# Mutating a minibinder against thioredoxin

Target, Bacillus subtilis thioredoxin: AIVKATDQSFSAETSEGVVLADFWAPWCGPCKMIAPVLEELDQEMGDKLKIVKIDVDENQETAGKYGVMSIPTLLVLKDGEVVETSVGFKPKEALQELVNKHL

Starting binder: SRRAELIRRLERIGRRWGRDRTFPYFRAFFVDLMYNDGLSRRERLDMMEEMLDSFREFMEEEERRRQ

Modelled complex:
Amino acid sequence: AIVKATDQSFSAETSEGVVLADFWAPWCGPCKMIAPVLEELDQEMGDKLKIVKIDVDENQETAGKYGVMSIPTLLVLKDGEVVETSVGFKPKEALQELVNKHL
Amino acid sequence: SRRAELIRRLERIGRRWGRDRTFPYFRAFFVDLMYNDGLSRRERLDMMEEMLDSFREFMEEEERRRQ
């Protein structure tokens, strides 16, 4: 599933299982180009992967807490702990590889 | 050249909106892009242009809304 998170919900939404967290903003075209990749991963991975999206313009605290300095940035979390960090635009294969390492 | 044109666009955005709180994220994208081994040169230029277009469009719309 793909879930929208806020500064208030991010920790809870990412606390269990393997989560791919997408840090984005409405002005970020390259971030929006990742959206269809996330839809594909969600369809392909089923219950094995949860995808969490957080808008850094609307939610100004979470990026800092997780050391995210630029967008797009995606984090892989496992049971609430960051296990991979992907900075900048990456093709589907690179993102899929990072997630697969922790399934 | 395409690259030179895109860099000039980036400079204009920085002069016009460099004080906006979103600008550090925007600027960092271009720094990260220099080191993104997963993209070809053409893909890097495409990403530069996409970000430049989307940021300008968003910021201009925000200015219109506030005026």

The target site spans Pro26 to Met33 and loops around Asp57, Ser70 and Phe89. The binder faces it with helices 2 and 3 and adjoining loops. All structures and binding changes here are computed predictions, not observations. Each variant is made from the incumbent, the best design so far.

## A28Q/F29W/D32M

Problem: What is the expected outcome of A28Q/F29W/D32M?

Solution: Diminished binding is predicted. In binder helix 2, Trp29 leaves the target's Pro30 for Trp27, Val56 and the Ser70 loop, and the binder shifts. Gln28 and Met32 lose their predecessors' packing and hydrogen bond, respectively, with target Ser70.

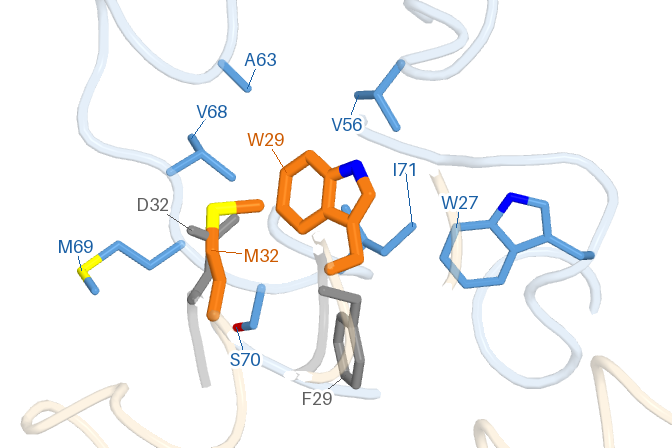
F29W/D32M near target Trp27 and Ser70, with old side chains gray, new ones orange and target residues blue. Each close-up shows one of several predicted models, with close polar atoms joined by dashes; the text goes by what most predictions agree on, which may be fewer bonds.

## T22R/N36D/E50D

Problem: Which is predicted to bind more strongly, T22R/N36D/E50D or the incumbent?

Solution: The incumbent, by a wide predicted margin. Binder Arg22 gains a salt bridge to target Asp57, but Asp36 loses the hydrogen bond to target Phe89's backbone. The shorter Asp50 no longer reaches target Pro30 or Met33.

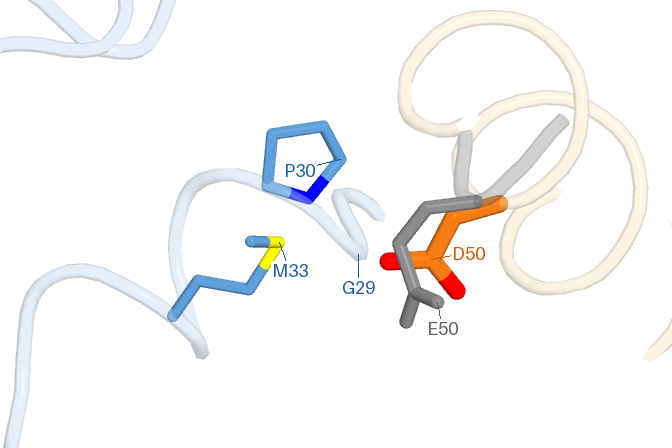
E50D near target Gly29, Pro30 and Met33.

## R21Y/G38H/F58Y

Problem: Is R21Y/G38H/F58Y expected to bind less well than the incumbent?

Solution: Yes, its predicted binding is far weaker. Binder Arg21 originally hydrogen-bonds to target Asp57's backbone, and Phe58 rests against target Pro26 and Trp27. The variant cannot be placed reliably, so contacts cannot apportion blame.

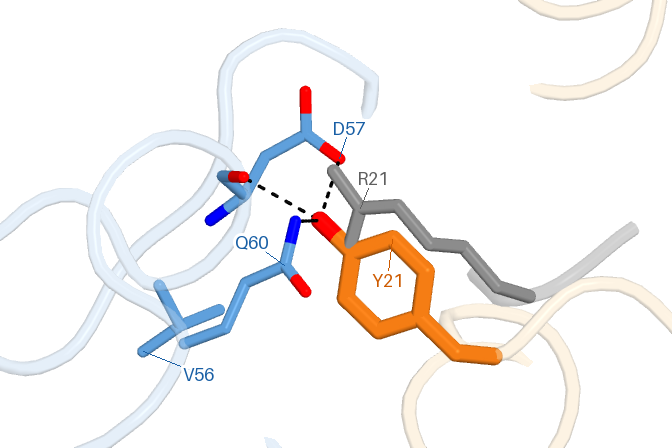
R21Y near target Val56, Asp57 and Gln60.

## F26S

Problem: How is F26S expected to affect binding?

Solution: Predicted binding falls greatly. Binder Phe26 lies against target Trp27, and with serine no dependable binding arrangement emerges. A small polar side chain presumably cannot replace that aromatic packing.

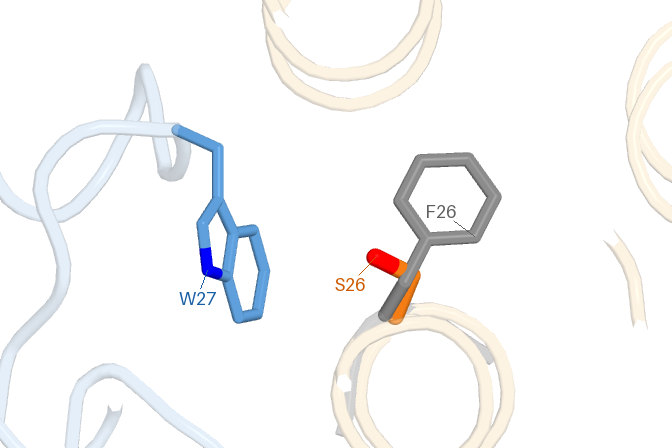
F26S beside target Trp27.

## T22R/M51H/F55Y

Problem: How does T22R/M51H/F55Y rank against the incumbent?

Solution: It is predicted to bind far less strongly. Binder Arg22 pairs with target Asp57 and His51 keeps methionine's partners, but Tyr55 loses a backbone hydrogen bond to target Trp27. Binder Tyr25 also parts from target Val56 and Ile71.

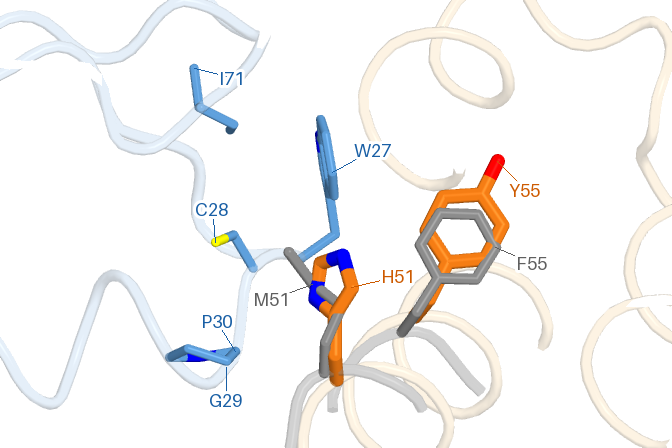
M51H/F55Y near target Trp27, Cys28 and Pro30.

## T22R

Problem: Is T22R alone expected to bind less well than the incumbent?

Solution: Yes, it is predicted to bind much more weakly. Arg22 keeps threonine's contact with target Trp27 and adds the Asp57 salt bridge, but the binder shifts and its Tyr25 leaves target Val56 and Met69. In this background, the lost packing seems to outweigh the charge pair.

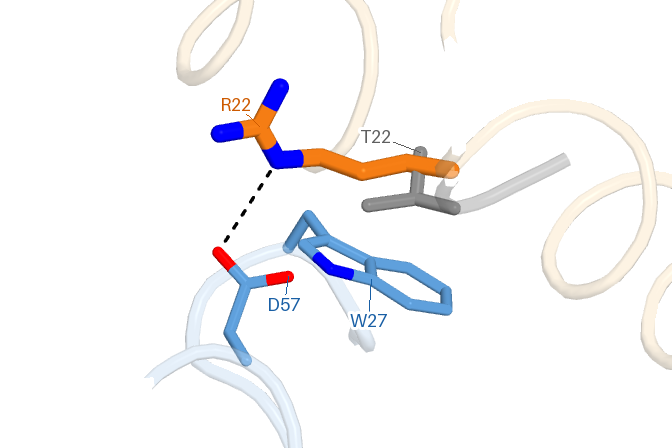
T22R beside target Trp27 and Asp57.

## Y25M/F29T/G38H

Problem: What outcome is expected from Y25M/F29T/G38H?

Solution: Predicted binding improves slightly, so it becomes the incumbent. Flexible binder Met25 retains most of tyrosine's contacts. Thr29 trades packing against target prolines for Trp27 and Ile71, hydrogen-bonding to the latter's backbone. In the binder loop, His38 covers target Lys90 and Pro91, where glycine offers little. No single mutation can be credited.

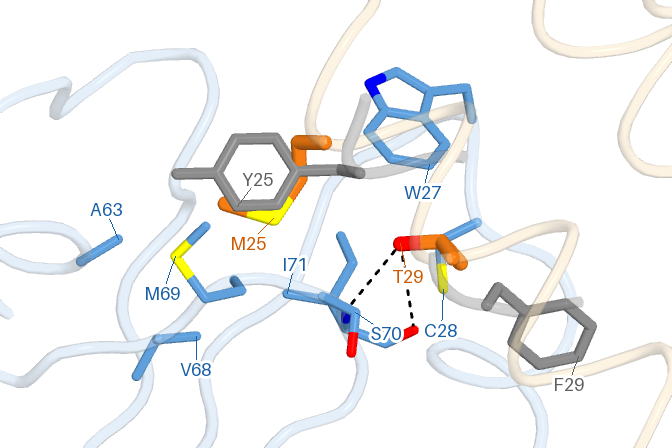
Y25M/F29T near target Trp27, Met69, Ser70 and Ile71.

## R21Y/E50F/F58Y

Problem: Which is expected to bind more tightly, R21Y/E50F/F58Y or the incumbent?

Solution: The incumbent is predicted to. Binder Tyr21 preserves the hydrogen bond to target Gln60, and Phe50 gains target Gly29 and Lys32. However, binder positions 22 and 58 both lose target Trp27, which may explain the decline.

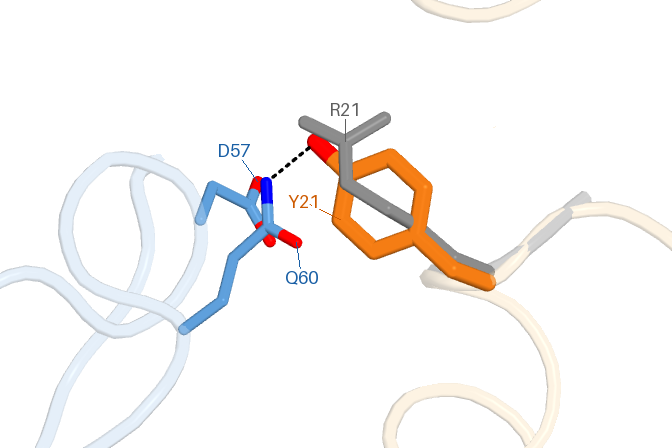
R21Y beside target Asp57 and Gln60.

## T22R/E50F/F58Y

Problem: Is T22R/E50F/F58Y expected to bind less well than the incumbent?

Solution: No, slightly better binding is predicted, and all three carry forward. Binder Arg22 bridges to target Asp57, and Tyr58 lies against target Pro26 and Trp27. Phe50 covers the target's nonpolar Gly29, Pro30 and Met33, where glutamate has no lasting contact. Arginine's earlier cost apparently depends on the surrounding residues.

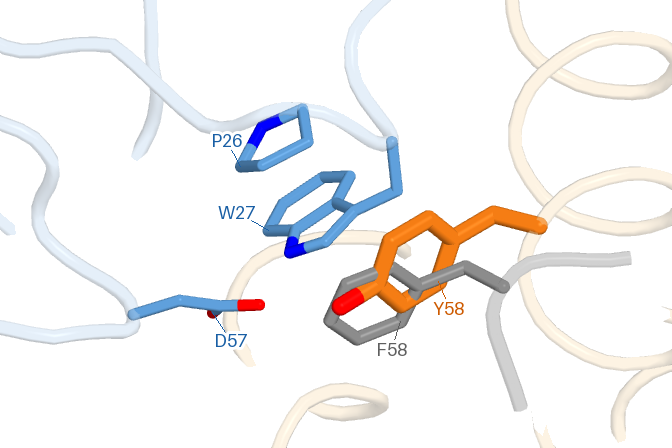
F58Y near target Pro26, Trp27 and Asp57.

## N36M/M47R/F55W

Problem: What is the expected effect of N36M/M47R/F55W?

Solution: Reduced binding is predicted. Binder Met36 forfeits the hydrogen bond to target Phe89's backbone. Arg47 loses target Pro30 and Met33, a nonpolar patch that likely suits a charge poorly, while Trp55 stays against target Trp27.

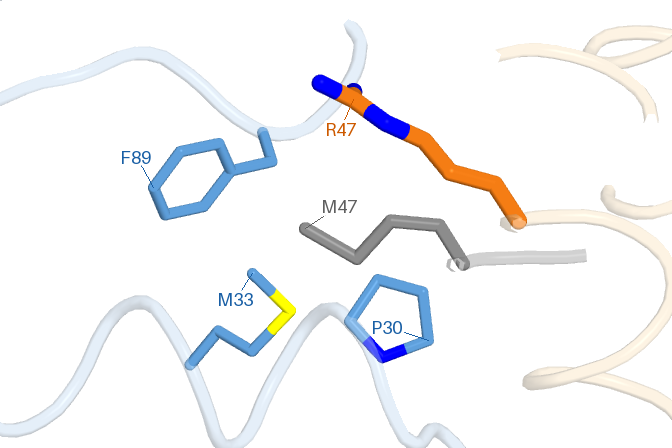
M47R near target Pro30, Met33 and Phe89.

## H38D/S54L/Y58E

Problem: Which ranks higher, H38D/S54L/Y58E or the incumbent?

Solution: Neither; predicted binding is similar, so the incumbent stays. Binder Asp38 gains a salt bridge to target Lys90, and Leu54 swaps hydrogen bonds for packing against target Trp27 and Lys32. Glu58 gives up ring contacts and approaches the target's like-charged Asp57. Gains and losses may cancel.

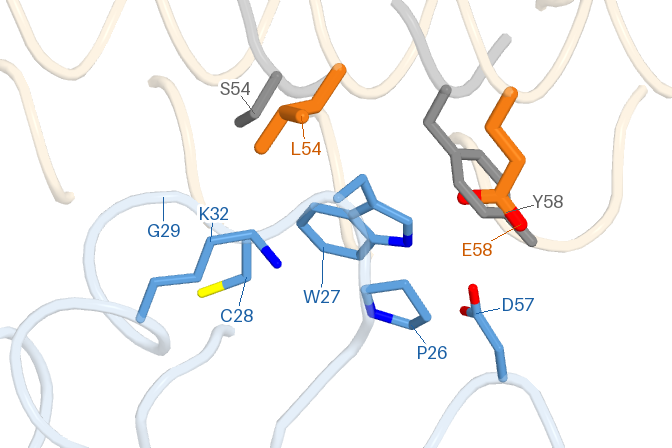
S54L/Y58E near target Trp27, Lys32 and Asp57.

## M51H

Problem: Is M51H expected to bind less well than the incumbent?

Solution: No, better binding is predicted, and it becomes the incumbent. In binder helix 3, His51 keeps methionine's packing against target Trp27, Cys28 and Pro30 and adds a hydrogen bond to Gly29's backbone. That bond plausibly helps, although binder Ser54 loses its own bonds to the target backbone. His51 lacks it in the unfavorable T22R/M51H/F55Y variant.

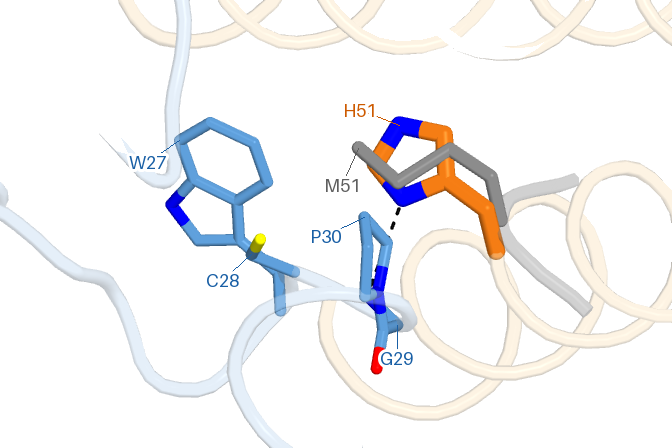
M51H near target Trp27, Cys28, Gly29 and Pro30.

## R22K/F50G/F55Y

Problem: What should one expect from R22K/F50G/F55Y?

Solution: Predicted binding is about the same, and the incumbent stays. Binder Lys22 still touches target Trp27 and Asp57 without the salt bridge, Gly50 loses phenylalanine's contacts, and Tyr55 remains on target Trp27. Neither the bridge nor the ring at 50 appears essential.

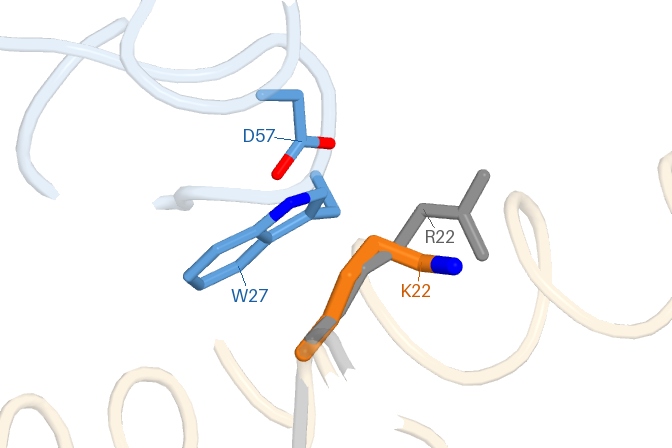
R22K beside target Trp27 and Asp57.

## D32N/F50G/Y58F

Problem: Which is predicted to bind more strongly, D32N/F50G/Y58F or the incumbent?

Solution: Neither; they are modelled as equivalent, and the incumbent stays. Binder Asn32 keeps the hydrogen bond to target Ser70, suggesting that charge is unnecessary there. Phe58 matches tyrosine's contacts, while Gly50 only grazes target Gly29.

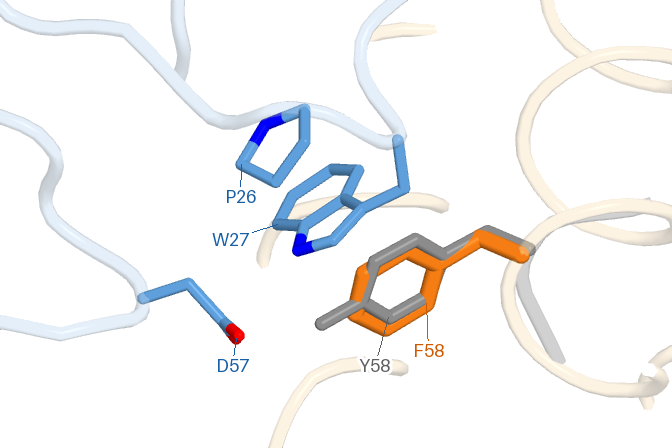
Y58F near target Pro26, Trp27 and Asp57.

## S54N

Problem: Is S54N expected to bind less well than the incumbent?

Solution: No, comparable binding is predicted, so serine stays. Binder Asn54 keeps the hydrogen bond to target Lys32 and adds others to the Pro26 and Trp27 backbones, while binder Phe50 loses target Met33. The contacts do not clearly explain why the extra bonds bring no gain.

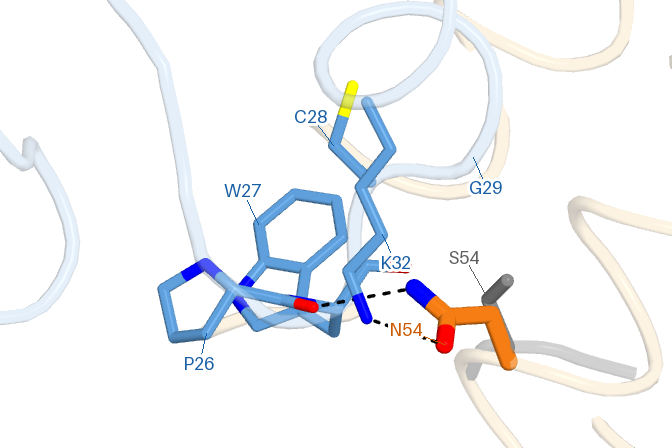
S54N near target Pro26, Trp27 and Lys32.

## What the target favors

The best design carries T22R/Y25M/F29T/G38H/E50F/M51H/F58Y and is predicted to bind far better than the start.

Its sequence: SRRAELIRRLERIGRRWGRDRRFPMFRATFVDLMYNDHLSRRERLDMMEFHLDSFREYMEEEERRRQ

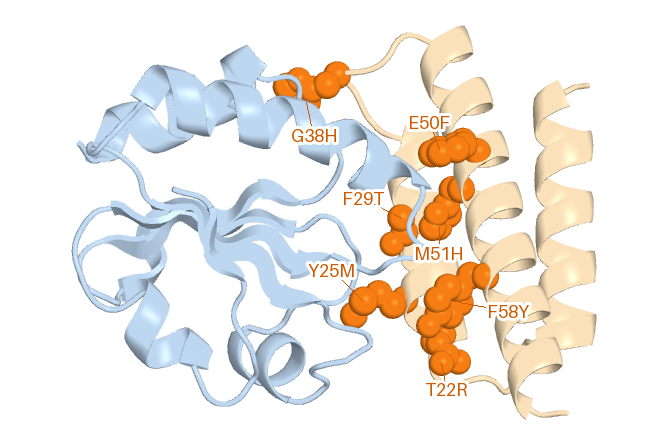
The final complex, with the target pale blue, the binder pale orange and mutated side chains as orange spheres.

The predictions favor surrounding target Trp27 with aromatic side chains at binder positions 26, 55 and 58, with Met25 along the target's Ser70 loop and nonpolar Met47 against target Met33 and Phe89. They also favor hydrogen bonds from binder Thr29, Asn36 and His51 to the target backbone, and from Asp32 or Asn32 to target Ser70. Only Phe26 and His51 among these are supported by single mutations.

Binder positions 50 and 54 look tolerant, while Arg22 suits only some backgrounds. The predictions argue against serine at binder position 26 and, less certainly, against a charge at 47, losing the hydrogen bond at 36, or bulky helix 2 replacements that shift the binder.